# Substitutions in a helical minibinder against a copper-binding protein

The starting design is an 83-residue helical minibinder that rests two helices against a copper-binding protein from Burkholderiales. Structures and binding outcomes here all come from computational prediction, and none is measured in an assay.

Target sequence: MPTAAAAAAATEPARNSLPWAEAEVRRVDAAAGKISLKHGDIKNLDMPPMTMVFQLRDKALLGNLKAGDRVRFTADKVNGSYTVVDIQPLP

Starting design: SKELESSFIDTFNNASEHIKDILPEAKDEVEKIMKIKDLEEQYKEFKKLVNSKKDKMTKDERETLEKNLAWMERLLKKMKASQ

Predicted complex (target, then binder):
Amino acid sequence: MPTAAAAAAATEPARNSLPWAEAEVRRVDAAAGKISLKHGDIKNLDMPPMTMVFQLRDKALLGNLKAGDRVRFTADKVNGSYTVVDIQPLP
Amino acid sequence: SKELESSFIDTFNNASEHIKDILPEAKDEVEKIMKIKDLEEQYKEFKKLVNSKKDKMTKDERETLEKNLAWMERLLKKMKASQ
């Protein structure tokens, strides 16, 4: 792992600065660390509403999420892949 | 430009798996398109395939693929503008 300062600058500030998007979970692949989301606008990616499979930055983010759940999430391009940085159930 | 290319490829791979799930009989056609190296040609052939199969899809399935195609086209336009 690079020094904590370098890794933190690359990942943690981006998480805190990323705008929330909303989605419905379509499919969860916990073993692969992937989630299919029918999402609204993702402003930082200029991505319109669509359904896409995302990598999860951390498999632990999945918690108890399942198909049909409504969520809010943040996403970014990490190592060339669309990646969920944070994800939470919507109330 | 590399970020735009990776985004196009991710979107194409997502859409390709989706159409193979919807229409398993289209697997060979999709896999031929996956081998096309020129991204603009790949997009055009994939769009043609999706359009040719619309009658075999539900409204939701068509909408999903059409949105993926629109995003791929937008990415291609950005790549051309950066040349």

On binder helix 1, S6 and S7 hydrogen-bond to target K77, S7 and D10 meet target Y82, and N14 lies against target M52 and V53. On helix 4, W71 covers the target's loop from D46 to P48 and the nearby M50, while R74 and K78 form salt bridges with target D46.

Every substitution is in the binder. Each trial is compared with the parent sequence, the best design up to that point.

## Trial 1: S7→A, T11→I, N14→Q, R74→Q

S7 hydrogen-bonds to target K77 and Y82, N14 to the target's V53 backbone, and R74 pairs with target D46. T11 only grazes target M52 and Y82.

The variant should bind less tightly than the parent sequence. It has no reliable pose, and with several polar contacts disturbed together, no single substitution can be blamed.

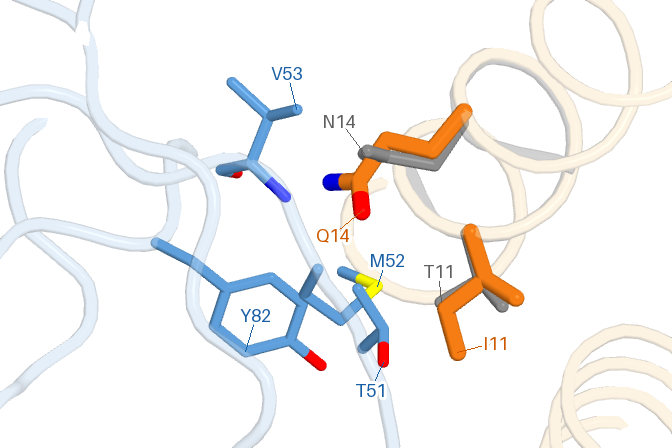
N14→Q and T11→I near target T51, M52, V53 and Y82, with old side chains gray, new ones orange and target residues blue. Dashes in these pictures mark polar contacts in a single prediction; the text follows the consensus of the predictions, so the two can differ.

## Trial 2: R74→F

R74, on helix 4, forms a salt bridge with target D46.

The prediction for R74→F is a worse binder, with no dependable placement. The missing charge need not be the cause, since a rigid, bulky ring may itself be unwelcome beside this acidic loop.

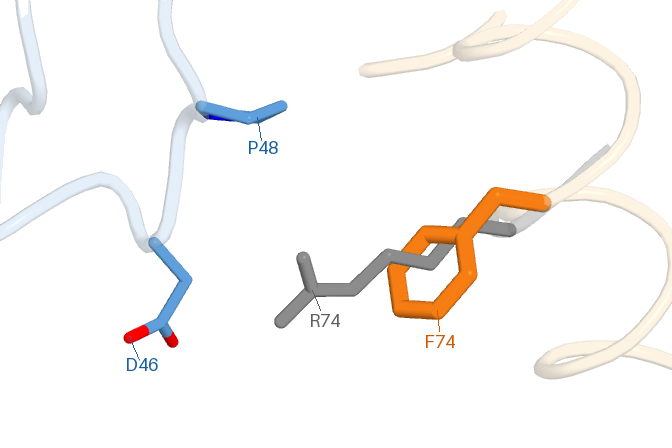
R74→F beside target D46 and P48.

## Trial 3: E3→Q, S6→D, S7→W, W71→Y

E3 brushes target K77, to which both serines hydrogen-bond. W71 covers target D46, M47, P48 and M50, and shares target Y82 with S7 as a hydrogen-bond partner.

These substitutions are expected to weaken the complex. The pose becomes uncertain, and because both contacting helices change, the cause is unresolved.

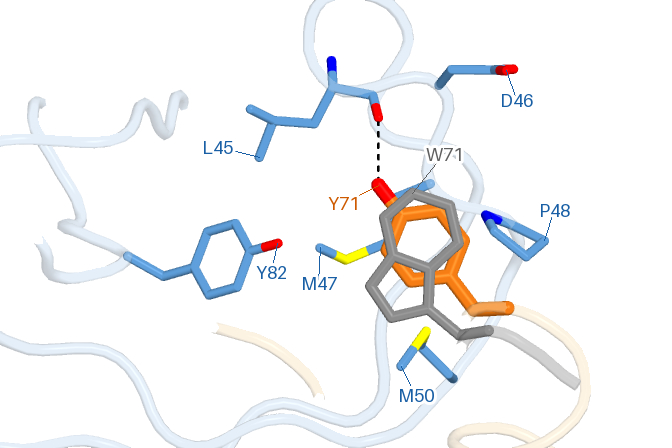
W71→Y among target D46, M47, P48, M50 and Y82.

## Trial 4: D10→S, M34→A, T64→I, K67→D

D10 lies against target Y82, and K67 against target M50. T64 scarcely reaches target T51, and M34, on helix 2, has no lasting contact.

The variant is predicted to bind far better and becomes the parent sequence. S10 stays against Y82 and hydrogen-bonds to the target's G80 backbone. I64 packs against target T51 and V53, while D67 keeps M50 and hydrogen-bonds to the T51 backbone.

Elsewhere, binder T11 and the S7 backbone gain hydrogen bonds to Y82, and binder E63 pairs with target R26, although N14 loses its packing. Short polar groups reaching the backbone and a branched hydrocarbon covering a strand plausibly improve the fit, but the credit belongs to the set.

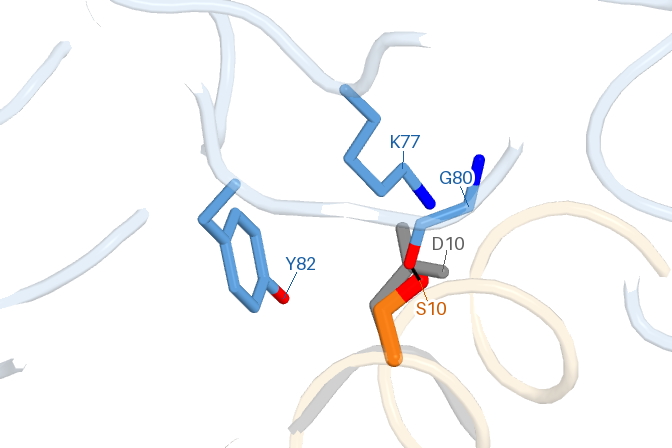
D10→S near target K77, G80 and Y82.

## Trial 5: A34→L

Binder A34 makes no steady contact with the target.

Against the parent sequence, A34→L likely ties on binding and is not kept. Leucine also finds no lasting partner, which suggests that extra bulk here adds nothing to the interface.

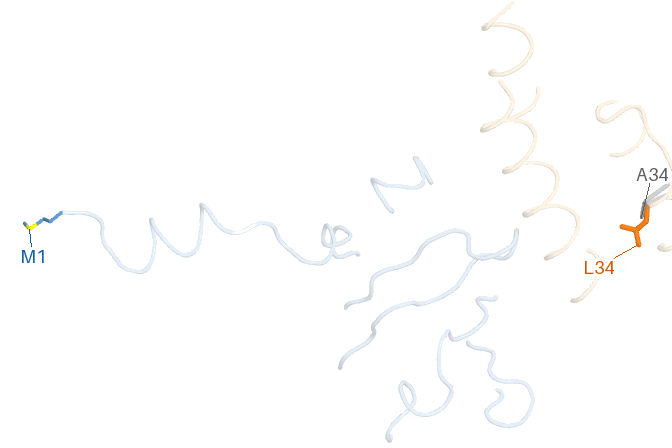
A34→L with target M1.

## Trial 6: S6→A, K35→R, E63→N, I64→G

S6 hydrogen-bonds to target K77, and K35 has no steady partner. E63 pairs with target R26 and rests on target T51, while I64 covers target T51 and V53.

Predicted binding is much weaker than that of the parent sequence, and no trustworthy pose emerges. The set removes a hydroxyl, a charge and a nonpolar contact, and glycine may also loosen helix 4. Any of these could contribute.

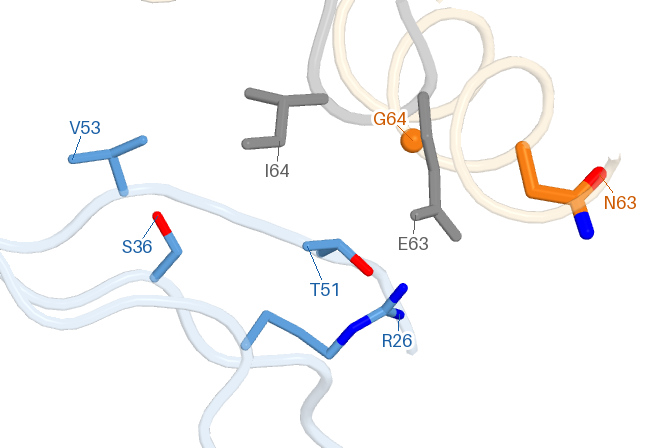
E63→N and I64→G facing target R26, S36, T51 and V53.

## Trial 7: A34→S

Binder A34, on helix 2, lies outside the steady interface.

The variant should bind about as well as the parent sequence, which is retained. Serine makes no lasting contact either, so the position appears indifferent to modest changes in size or polarity.

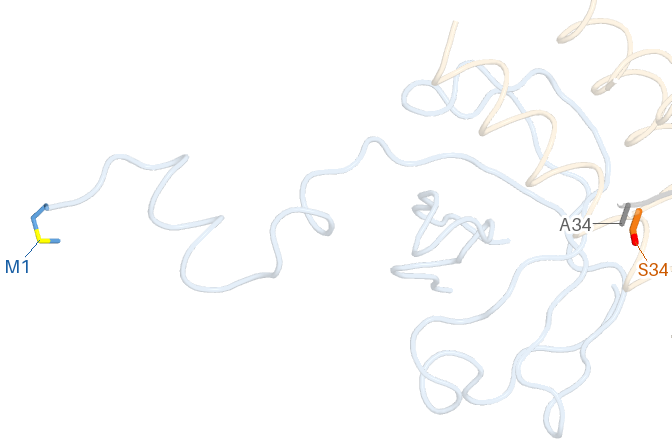
A34→S with target M1.

## Trial 8: E17→Y

E17, on helix 1, makes only glancing contact with target K34.

The forecast for E17→Y is a far worse binder, without a reliable pose. So light a contact does not explain the loss, though an acid near the lysine may help at a distance, or the ring may crowd the interface edge.

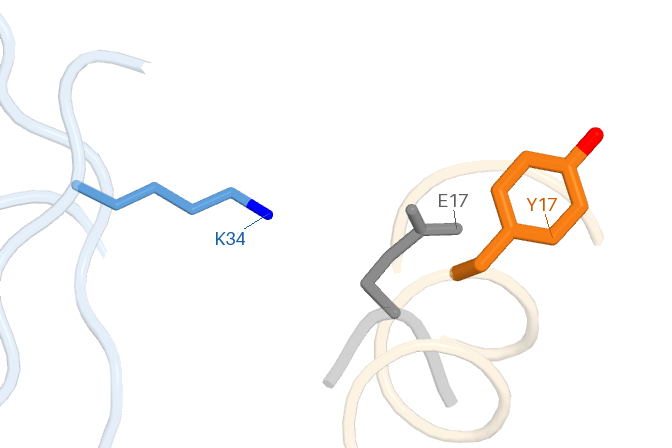
E17→Y near target K34.

## Trial 9: D60→R

D60, on helix 4, forms a salt bridge with target R26.

D60→R is expected to weaken the complex. The new arginine sits close to R26, so attraction probably gives way to repulsion between positive charges.

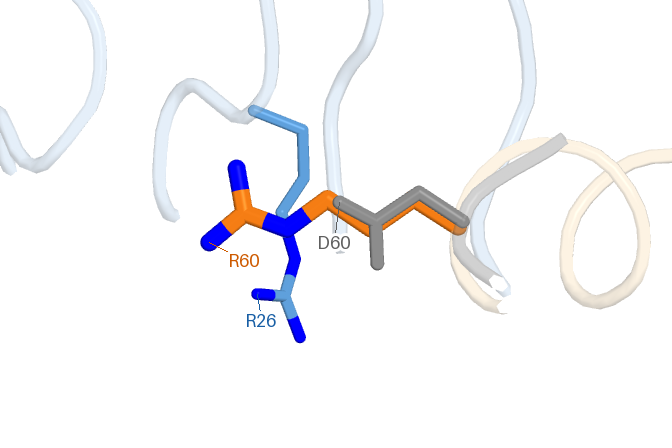
D60→R beside target R26.

## Trial 10: S7→E, E63→S, D67→R, N68→F

S7 bonds to target K77 and Y82, and E63 pairs with target R26. D67 holds target M50 and the T51 backbone, a strand that N68 only skims.

The variant is predicted to bind far worse, and its placement is unresolved. Lost polar anchors and added bulk against the strand are both plausible causes, but cannot be separated.

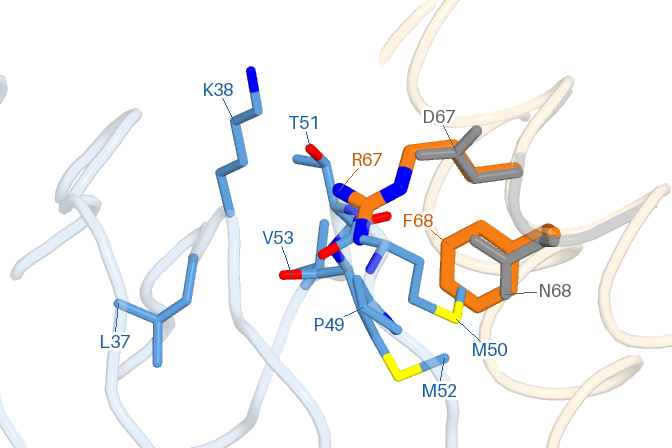
D67→R and N68→F near target K38, M50, T51 and M52.

## Trial 11: I9→K, N13→E, D60→N, E63→M

I9 and N13 have no steady target contacts, whereas D60 and E63 both pair with target R26.

Against the parent sequence, this set likely loses on binding. N60 only grazes R26, and K9, E13 and M63 have no lasting partners. Neutralizing both acids is the most plausible cause, although it is not isolated.

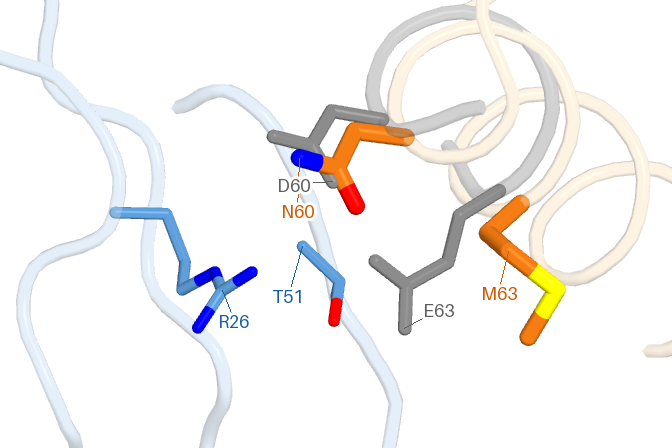
E63→M and D60→N near target R26 and T51.

## Trial 12: W71→F

In the parent sequence, W71 packs against target D46, M47, P48 and M50.

Computed binding is stronger with phenylalanine, and the variant becomes the parent sequence. F71 keeps M47, P48 and M50 but leaves D46, with which binder R74 regains a salt bridge. The smaller, wholly nonpolar ring seems to suit the methionine and proline surface while leaving room beside the aspartate.

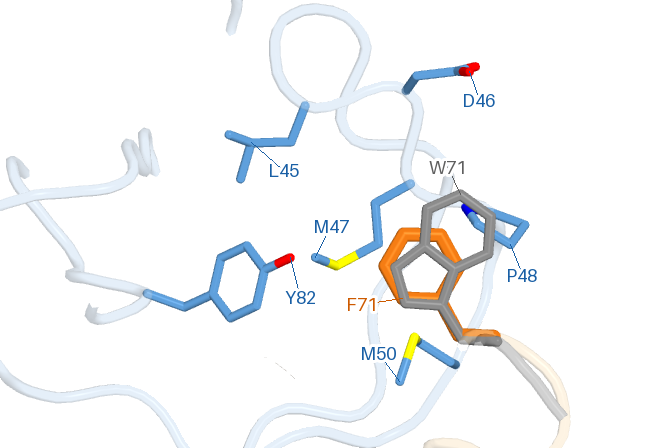
W71→F among target D46, M47, P48 and M50.

## Trial 13: R74→S

R74 now pairs with target D46 and leans on target P48.

The variant should bind about as well as the parent sequence, and is not carried forward. S74 has no steady contact, and the salt bridges from binder K78 to D46 and from binder E63 to target K38 also disappear. These pairings apparently contribute little here, so the earlier setback with phenylalanine may reflect its bulk or the different parent sequence.

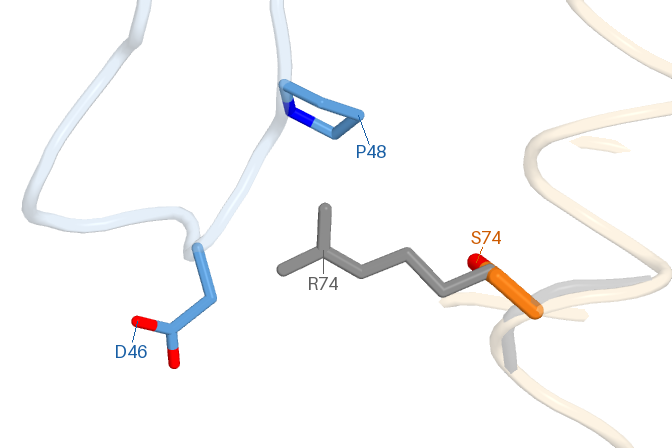
R74→S beside target D46 and P48.

## Trial 14: S7→I

S7 hydrogen-bonds to target K77 and, through its own backbone, to target Y82.

The prediction for S7→I is a much worse binder. The backbone bond survives, but the bond to K77 is gone. The site probably favors a small hydroxyl-bearing residue, consistent with the setbacks of the sets containing alanine, tryptophan or glutamate here.

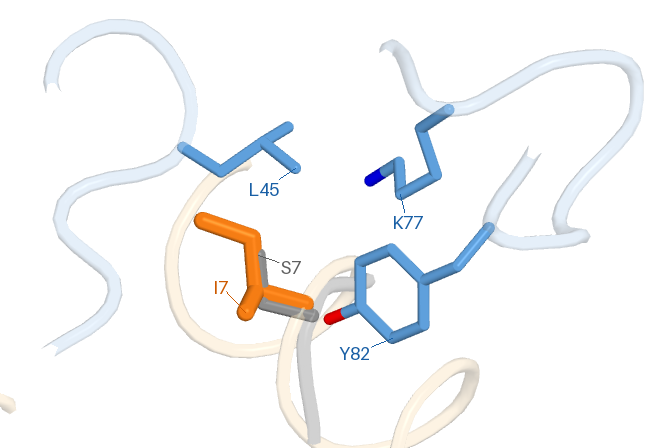
S7→I near target L45, K77 and Y82.

## Trial 15: D21→N, D60→N, E63→Y, F71→V

D21 brushes target R27. D60 and E63 pair with target R26, and E63 also with target K38. F71 covers target M47, P48 and M50.

The set is expected to weaken the complex greatly, and yields no dependable pose. It strips acids from a basic surface and shrinks the main nonpolar contact, either of which could be responsible.

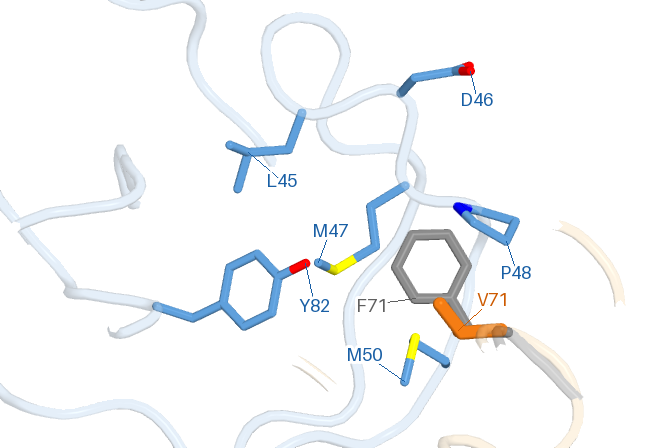
F71→V near target M47, P48 and M50.

## Trial 16: E63→Q

E63 forms salt bridges with target R26 and K38 and rests against target T51.

The variant is predicted to bind far worse, and Q63 has no steady contact. Glutamine nearly matches glutamate in shape, so the negative charge is probably what matters. The contacts do not explain why this costs more than the set containing E63→M, made in an earlier parent sequence.

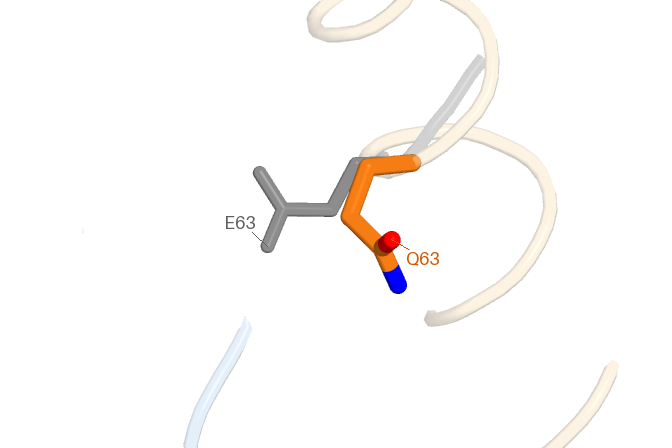
E63→Q, with no target residue close enough to be drawn.

## The resulting design

The overall best is the design from trial 12, carrying D10→S, M34→A, T64→I, K67→D and W71→F. It is predicted to bind far better than the starting design, with a confidently modelled interface.

Final sequence: SKELESSFISTFNNASEHIKDILPEAKDEVEKIAKIKDLEEQYKEFKKLVNSKKDKMTKDEREILEDNLAFMERLLKKMKASQ

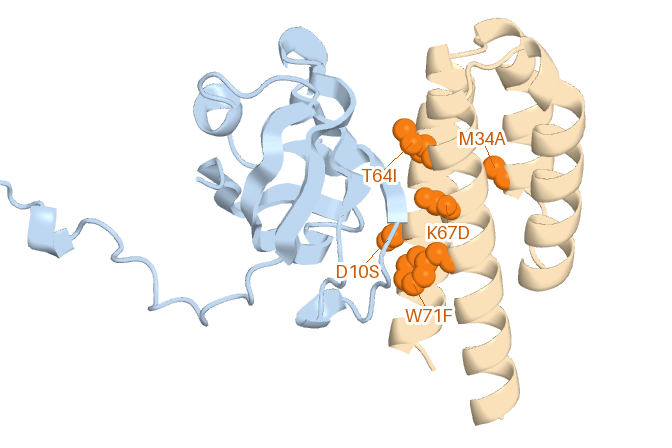
The whole final complex, with the target pale blue, the binder pale orange and side chains that differ from the start as orange spheres.

## What this target wants from a binder

On binder helix 1, the predictions favor small polar side chains facing target K77, G80 and Y82. S7 has the clearest support, with S6, S10 and T11 completing the network and N14 reaching the target's V53 backbone.

On helix 4, they favor acids at 60 and especially 63, opposite target R26 and K38, and phenylalanine at 71 over target M47, P48 and M50. Binder I64 and D67 fit the strand around target T51, though their benefit is seen only as part of a set.

Binder position 34 is tolerant, and position 74 accepts serine in the final design. The predictions argue against a positive charge at binder position 60, a neutral side chain at 63, a bulky hydrophobic one at 7, and aromatic rings at 17 or 74.